# Reading a minibinder's interface with DinB, mutation by mutation

Our starting design is a 76-residue helical minibinder, and its target is the damage-inducible protein DinB from Flavobacterium, or possibly one domain of it. No experiment stands behind the structures or binding outcomes here; all are predictions.

Target sequence: MNLSEFLMPEFQHEMASTRKMLSALPEAELDFKPHEKAMSLAELANHLAEIPTWIPITLLQPELDFSTLNYTPTNYRTVAALLEAFDANVAEAQKLLQEAQNETFQEQWTMRNGETVYFTLPKMSVYRMFVMNHTIHHRGQMSTYIRSVGGKVPGMYGPTADEN

Starting binder: SDEKVQEMLDLFRRYFEGEGEPFDSQGEGFEGFQELADILNDLTTEEIKEVARIIKDELGESALQAFFFFDRMMMN

Predicted structure:
């Protein structure tokens, strides 16, 4: 079986569920932090929107080299802007996942700074850890943030108190 | 505080410049990043901004972009 065809239904379901959570974001509460040492709701939402960019970062090259990295974290502050960025990131990620060969997922991927190697993992492991598990983890955090500020939490795998 | 900011700077410099514990490919390679994440989670927003400013001034733009990537893209 083609691995990309096997993985695609899960990816699409989880990204649609994440889109639902982002759509529920209360814009008036973006500066909310449950603790002074926690992410703000804005930071958490931008993080969720950026996670799908791990897929081009992983699938298109054998490494991420900090010596040549050009990265600026986003700081969108509206649902419309977050969804636009998320949708664009998901569309690119979905295309690359669709086109990936089985052999690609078995290839090693390295995080480094020049000659200094931090770690090397199979691309499948990077996908599981930093895309899928990471999305689900932070999406779970976001439901708690939204509840804390009096927002309505959408259903993910079953009904919530708000969706009965 | 200044103490926590200095602790984060020391740890980041150690791991960014390759002075920290080596990672391996069998899943144990995240231990150093978990230590970084633990200290990052103990900083306030203002302390994180101060760390970022000092990283840029002392280690340069490449180090600053690595710090932001870790903070945004890898933090649990």
């Amino acid at each position: 079986m083609n691995l990309s065809e096997f993985l695609m239904p899960e990816f699409q379901h989880e990204m649609a569920s994440t889109r639902k959570m982002l759509s529920a974001l209360p814009e008036a509460e973006l500066d909310f932090k449950p603790h002074e040492k926690a992410m703000s709701l804005a930071e958490l939402a931008n993080h969720l929107a950026e996670i799908p960019t791990w897929i081009p970062i992983t699938l298109l090259q054998p490494e991420l080299d900090f010596s040549t990295l050009n990265y600026t974290p986003t700081n969108y502050r509206t649902v419309a802007a977050l969804l636009e960025a998320f949708d664009a990131n998901v569309a690119e990620a979905q295309k690359l996942l669709q086109e990936a060969q089985n052999e690609t997922f078995q290839e090693q991927w390295t995080m480094r700074n020049g000659e200094t190697v931090y770690f090397t993992l199979p691309k499948m492991s990077v996908y599981r850890m930093f895309v899928m598990n990471h999305t689900i983890h932070h999406r779970g955090q976001m439901s708690t943030y939204i509840r804390s500020v009096g927002g309505k939490v959408p259903g993910m795998y079953g009904p919530t108190a708000d969706e009965n | 505080s200044d103490e926590k900011v200095q602790e984060m700077l020391d740890l980041f410099r150690r791991y960014f410049e390759g002075e920290g514990e080596p990672f391996d490919s069998q899943g144990e390679g995240f231990e150093g990043f978990q230590e970084l994440a633990d200290i990052l989670n103990d900083l306030t927003t203002e302390e994180i901004k101060e760390v970022a400013r000092i990283i840029k001034d002392e280690l340069g733009e490449s180090a600053l972009q690595a710090f932001f990537f870790f903070d945004r893209m890898m933090m649990n």

The binder lays its fourth helix across DinB. Along it, Phe69, Met73 and Met74 meet a hydrophobic surface that includes target Trp54, Phe66, Tyr71 and Met111, while binder Arg72 pairs with target Glu50. Nearby, the binder's Phe16, Phe23, Phe30 and Phe33 gather around the target strands carrying Asn113, Tyr118 and Phe119. Binder Asp42 and Thr45 add polar contacts with target Lys37 and Lys33.

Each design below is made from the best one so far, called the reference, and judged against it.

## 1. Arg72→Ser

Binder Arg72, on helix 4, forms a salt bridge with target Glu50, hydrogen-bonds to the backbone of target Thr74, and lies against DinB's His47, Tyr71 and Pro73. In the prediction, Arg72→Ser seems strongly unfavorable to binding.

The variant has no reliable pose. Serine is short and uncharged, so it probably can neither reach the glutamate nor cover the surface that arginine does.

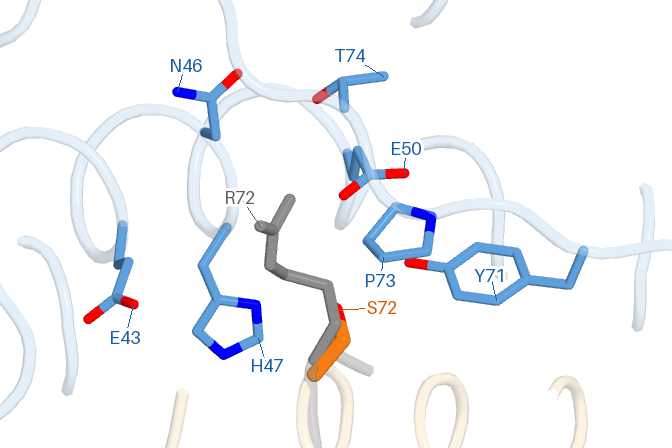
Arg72→Ser laid onto the reference pose, with the old side chain gray, the new one orange, and target residues including His47, Glu50 and Thr74 blue. Dashes in these pictures mark polar contacts in a single prediction; the text goes by what most predictions agree on, which may be fewer bonds.

## 2. Ser62→Lys

Earlier in helix 4, binder Ser62 hydrogen-bonds to the backbone of target Phe66. The predicted binding outlook for lysine here is likely neutral.

The lysine bonds to the backbone of target Leu69 instead. Trading partners along the same loop plausibly gains little, and the reference keeps serine.

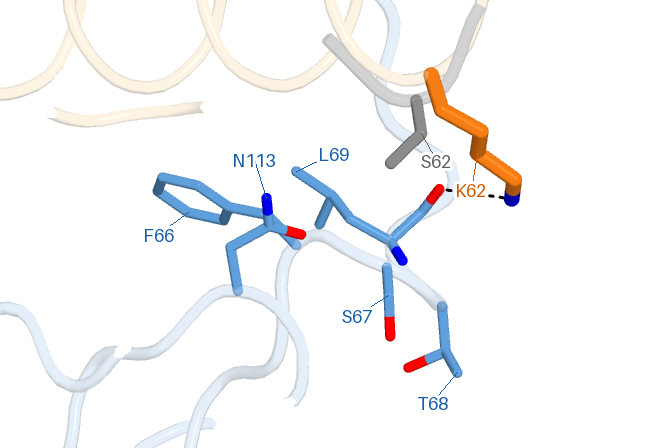
Ser62→Lys beside target Phe66, Ser67 and Leu69.

## 3. Met74→Arg

Binder Met74 ends helix 4, nestled among target Trp54, Met111, Phe119 and Phe130. Modelled on the target, Met74→Arg is a probable impairment, and a large one.

The binder can no longer be placed with confidence. A likely cause is the cost of pulling a charged group out of water and into hydrophobic surroundings.

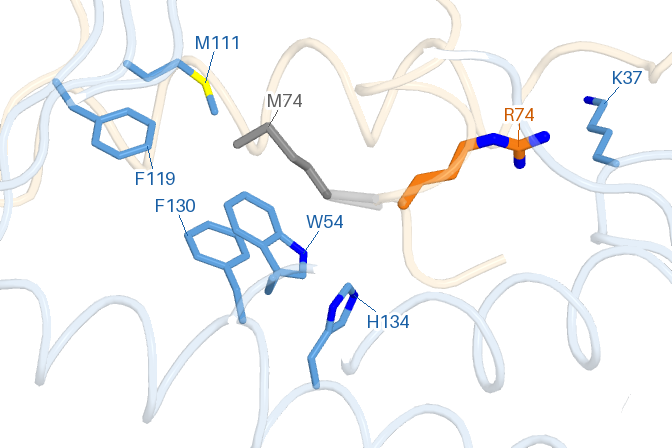
Met74→Arg laid onto the reference pose, among target Trp54, Met111, Phe119 and Phe130.

## 4. Tyr15→Ser

On helix 1, binder Tyr15 only grazes target Tyr118. The computed call for Tyr15→Ser is that binding stays flat.

Serine makes glancing contact with target Thr116 and Tyr118. The tyrosine ring apparently contributes little in this pose, and the reference is unchanged.

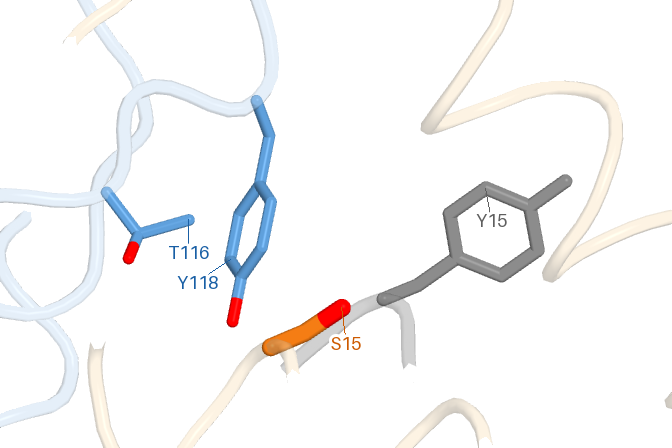
Tyr15→Ser near target Thr116 and Tyr118.

## 5. Phe30→Tyr and Met74→Val

Binder Phe30, on helix 2, rests on target Phe119 and Met129, while binder Met74 occupies the patch around target Trp54 and Phe130. Placed in the reference, the pair seems very unfavorable to predicted binding.

No trustworthy pose emerges. Valine may be too short for the patch and is a poorer helix former, while tyrosine brings a hydroxyl to a greasy contact. Either or both could be responsible.

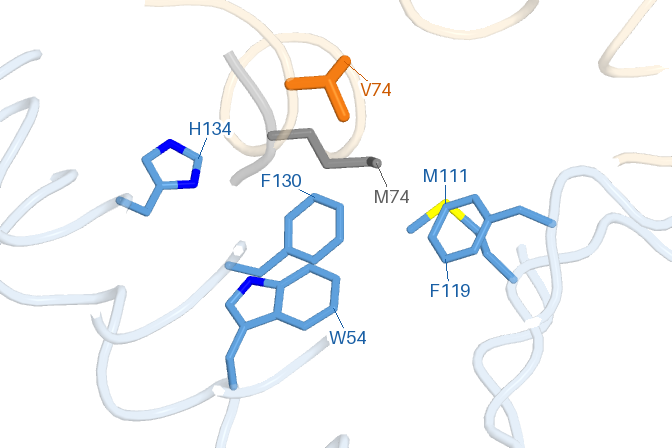
Met74→Val with target Trp54, Met111, Phe119 and Phe130.

## 6. Met75→Thr

Just past helix 4, binder Met75 uses its backbone to hydrogen-bond with target His134 and His138. The modelled binding outlook for Met75→Thr is likely neutral.

Threonine only brushes those histidines, but binder Phe23 gains a backbone hydrogen bond with target Tyr118, and binder Phe70 meets target Phe66. Gains and losses may cancel. The starting design remains the reference.

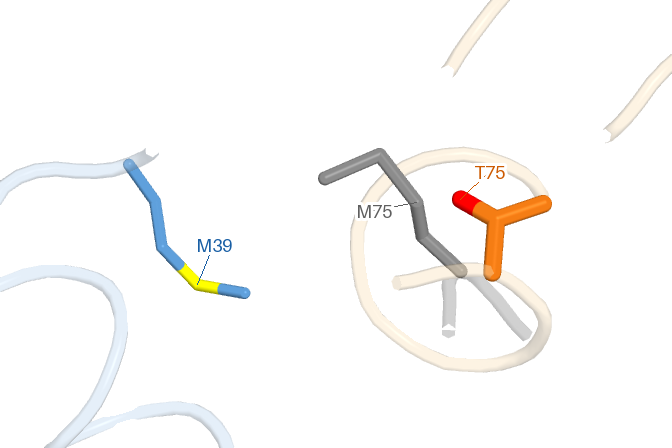
Met75→Thr next to target Met39.

## 7. Ala66→Lys and Phe68→Leu

Both positions are on helix 4, where binder Ala66 touches target Phe66 and binder Phe68 leans on target Tyr71 and Pro73. On the target, the pair computes as a probable large improvement.

Lys66 keeps the contact with target Phe66 and adds a hydrogen bond to target Asn113, while Leu68 retains the old ring's partners. Lysine plausibly suits this spot because its hydrocarbon stem can lie on a ring while its amine reaches a polar group, though neither mutation is tested alone. Both enter the new reference.

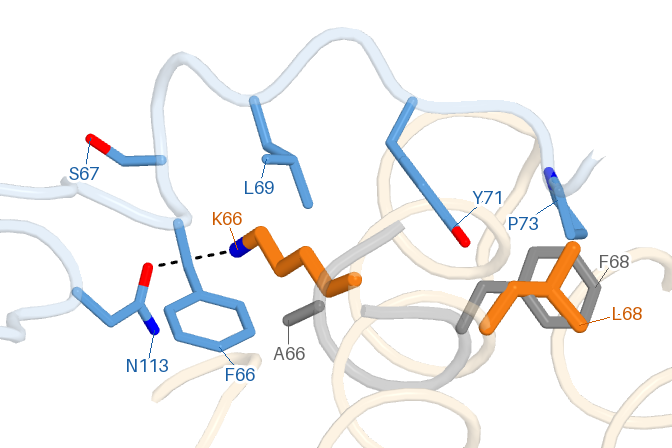
Ala66→Lys and Phe68→Leu with target Phe66, Tyr71, Pro73 and Asn113.

## 8. Gln65→Lys and Phe69→Ala

Binder Gln65 lies along target Asn70 and hydrogen-bonds to the backbone of target Tyr71. A helical turn later, binder Phe69 sits among DinB's Trp54, Leu64, Phe66, Leu69 and Tyr71. The call for this pair is that predicted binding is down.

Lys65 loses the hydrogen bond, and Ala69 reaches only target Phe66 and Tyr71. An underfilled hydrophobic pocket is a reasonable explanation, although the lost bond may matter too.

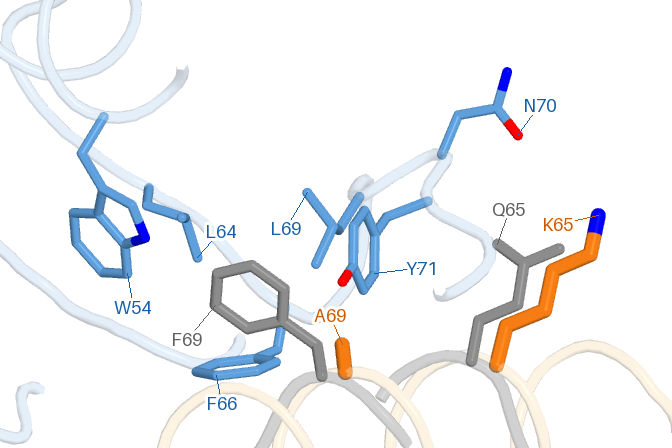
Gln65→Lys and Phe69→Ala with target Trp54, Phe66, Asn70 and Tyr71.

## 9. Gly29→Tyr and Phe69→Ile

Binder Gly29, on helix 2, skims target Val117, Tyr118 and Phe119, and binder Phe69 fills the pocket beside target Trp54. Together, these mutations seem highly unfavorable to modelled binding.

The binder's placement is too uncertain to read contacts from. Tyrosine might crowd the target strand, or branched isoleucine might fit poorly where a flat ring lay.

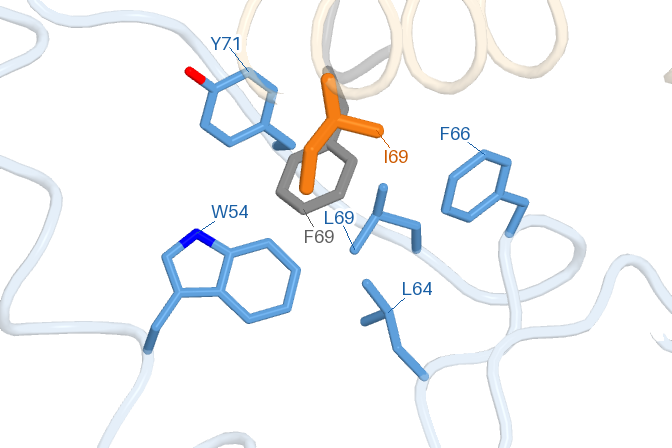
Phe69→Ile among target Trp54, Leu64, Phe66, Leu69 and Tyr71.

## 10. Lys66→Tyr

Binder Lys66 rests on target Phe66 and hydrogen-bonds to target Asn113. The computed binding outlook for Lys66→Tyr is likely negative.

Tyrosine contacts target Phe66 and Tyr118 but gives up the hydrogen bond. The pose shifts, and binder Phe16 loses its own bond to target Asn113 and its contact with target Phe66. The rigid ring may displace its neighbors where lysine can bend around them, so this aromatic contact appears to come at a price.

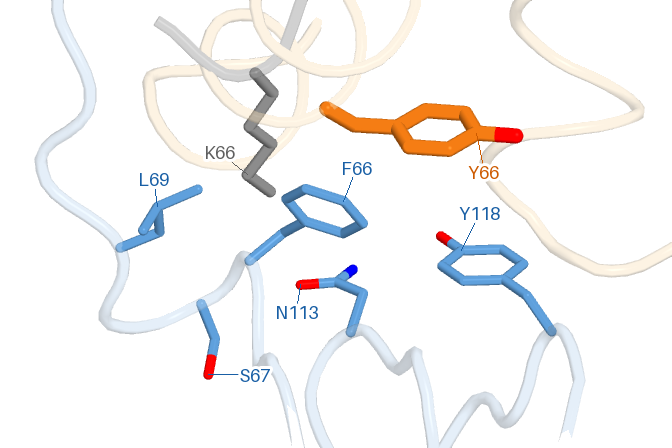
Lys66→Tyr with target Phe66, Asn113 and Tyr118.

## 11. Phe69→Ser and Phe70→Tyr

Binder Phe69 is surrounded by the target's hydrophobic pocket, whereas its neighbor Phe70 hardly reaches target Phe66. Modelled against DinB, this pair is a probable severe impairment.

Tyr70 now settles on target Phe66, but Ser69 lets go of target Trp54, Leu64 and Leu69. A small polar group in an oily pocket is the likelier culprit, though the tyrosine cannot be cleared.

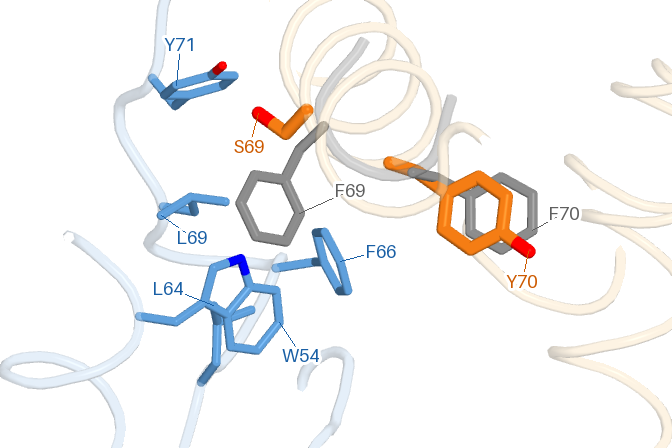
Phe69→Ser and Phe70→Tyr with target Trp54, Leu64, Phe66 and Tyr71.

## 12. Phe16→Met

On helix 1, binder Phe16 presses against target Phe66 and Tyr118, and its backbone hydrogen-bonds to target Asn113. Here the predicted call is that binding is flat.

Methionine preserves all these contacts, suggesting that a flexible nonpolar side chain can stand in for the ring. The reference keeps phenylalanine.

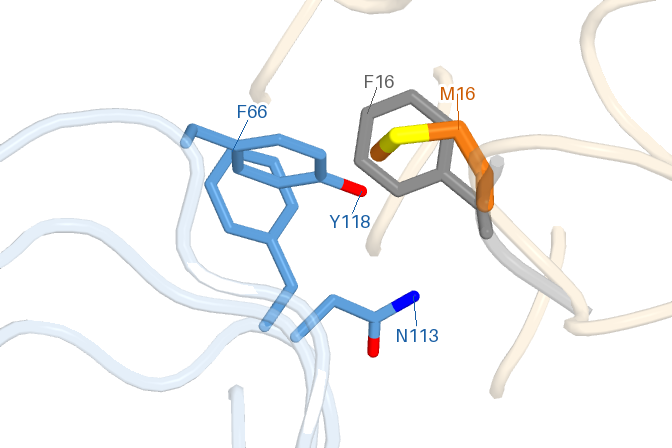
Phe16→Met with target Phe66, Asn113 and Tyr118.

## 13. Phe69→Ile and Arg72→Met

Binder Phe69 reaches across its pocket to target Trp54 and Leu64, while binder Arg72 engages target His47 and Glu50. It seems that this pair is sharply unfavorable to computed binding.

Ile69 falls short of target Trp54 and Leu64. Met72 touches target His47 and Trp54 but cannot form the salt bridge. Lost packing and lost charge pairing may both contribute.

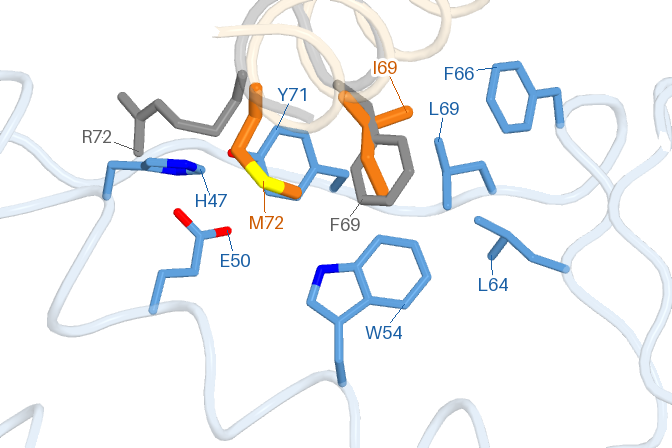
Phe69→Ile and Arg72→Met with target His47, Glu50, Trp54 and Leu64.

## 14. Tyr15→Arg and Phe16→Tyr

In the current reference, binder Tyr15 makes a backbone hydrogen bond to target Tyr118, and binder Phe16 contacts target Phe66, Asn113 and Tyr118. The predicted binding outlook for the pair is likely very negative.

Arg15 loses its bond and scarcely meets the target, while Tyr16 holds on only to target Tyr118. Helix 1 appears less well seated, but this design alone cannot say which mutation is to blame.

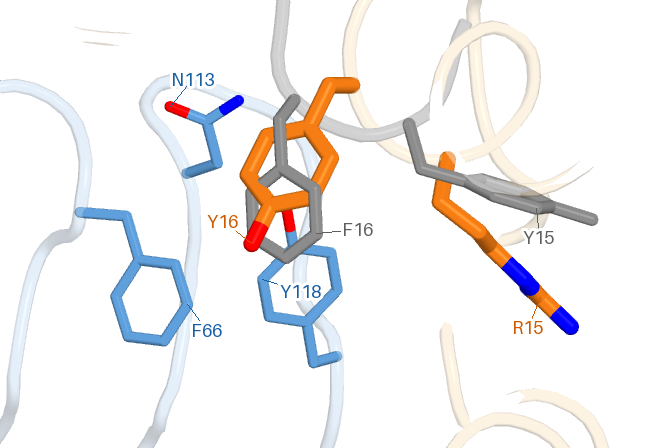
Tyr15→Arg and Phe16→Tyr with target Phe66, Asn113 and Tyr118.

## 15. Tyr15→Val and Met75→Arg

Binder Tyr15 bonds through its backbone to target Tyr118, and binder Met75 now rests on target Met39. On the target, the prediction is a probable improvement.

Val15 keeps the bond and also packs against target Tyr118. Arg75 stays on target Met39, and binder Gln26 gains contact with target Val117. Closer packing by valine or a positive charge near target Glu43 could explain the gain. Both mutations are carried into the new reference.

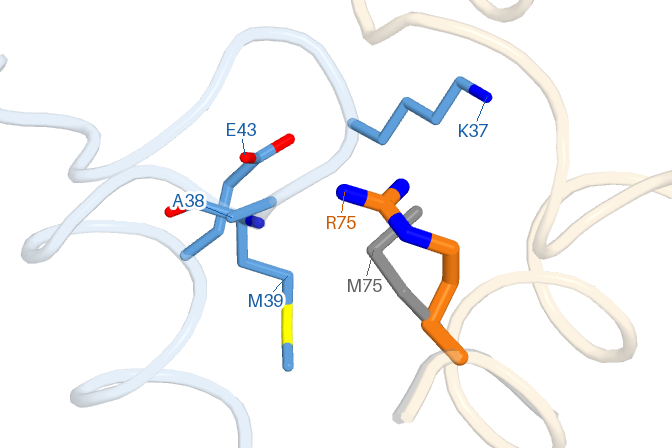
Met75→Arg with target Lys37, Ala38, Met39 and Glu43.

## 16. Phe16→Tyr

Binder Phe16 still lies against target Phe66 and Tyr118, with its backbone bonded to target Asn113. The modelled call for Phe16→Tyr alone is that binding is far down.

Tyrosine keeps the same partners, although binder Gln26 leaves target Val117 and binder Phe33 leaves target Phe66. These changes hardly explain so large a drop. Since methionine is tolerated, the trouble may be a hydroxyl in a nonpolar space, which could also account for design 14.

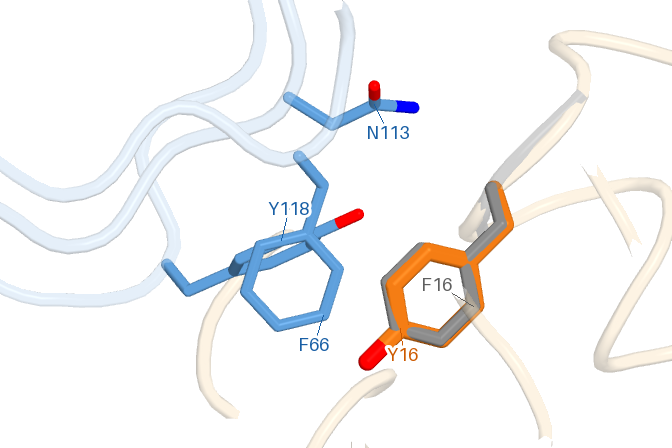
Phe16→Tyr with target Phe66, Asn113 and Tyr118.

## 17. Gly29→Ala

Binder Gly29 sits at the edge of contact with target Val117 and Tyr118. Placed in the reference, Gly29→Ala seems favorable to predicted binding.

Alanine only brushes target Thr116, Val117 and Tyr118, and binder Phe16 gains packing against target Asn113. The contacts explain little, but alanine may steady helix 2 while staying small enough to fit. The mutation is kept.

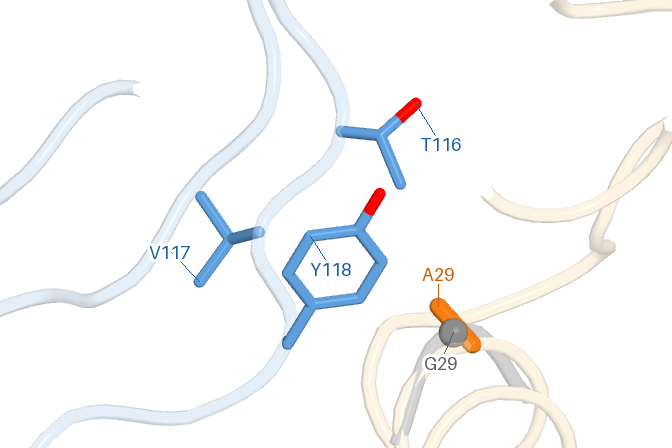
Gly29→Ala beside target Thr116, Val117 and Tyr118.

## What DinB wants from a binder

Design 17 is the best overall, carrying Tyr15→Val, Gly29→Ala, Ala66→Lys, Phe68→Leu and Met75→Arg. Its interface is modelled with confidence, and it is predicted to bind far better than the start.

Final binder: SDEKVQEMLDLFRRVFEGEGEPFDSQGEAFEGFQELADILNDLTTEEIKEVARIIKDELGESALQKFLFFDRMMRN

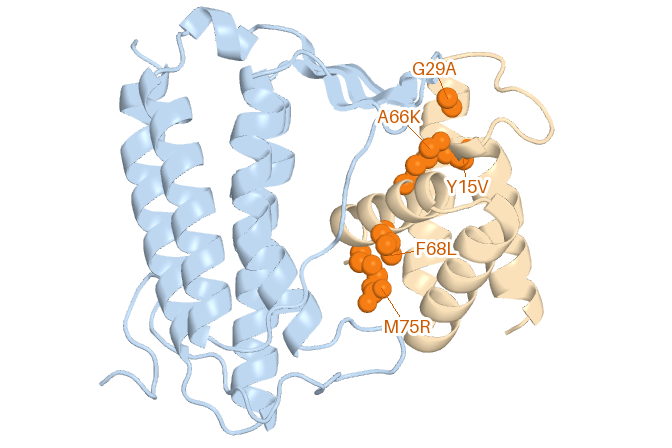
The final complex, with the target pale blue, the binder pale orange, and side chains that differ from the start as orange spheres.

The predictions favor an interface built on binder helix 4, with phenylalanine at 69 filling the pocket beside target Trp54 and arginine at 72 pairing with target Glu50. Every design that replaces either fares worse, though position 69 only ever changes alongside another. Lysine at 66, reaching target Asn113, is favored together with leucine at 68. Methionine remains the safest choice at 74, even though it is not among the final design's main contacts.

Elsewhere on the binder, the predictions favor nonpolar phenylalanine or methionine at 16 and a small alanine at 29. Valine at 15 and arginine at 75 help as a pair, and in the final model that arginine forms a salt bridge with target Glu43.

They argue against serine at binder position 72, arginine at 74, tyrosine at 16 or 66, and probably anything smaller than phenylalanine at 69. In these models, DinB rewards a binder that fills its hydrophobic pockets with nonpolar side chains and puts charges where a polar partner is within reach.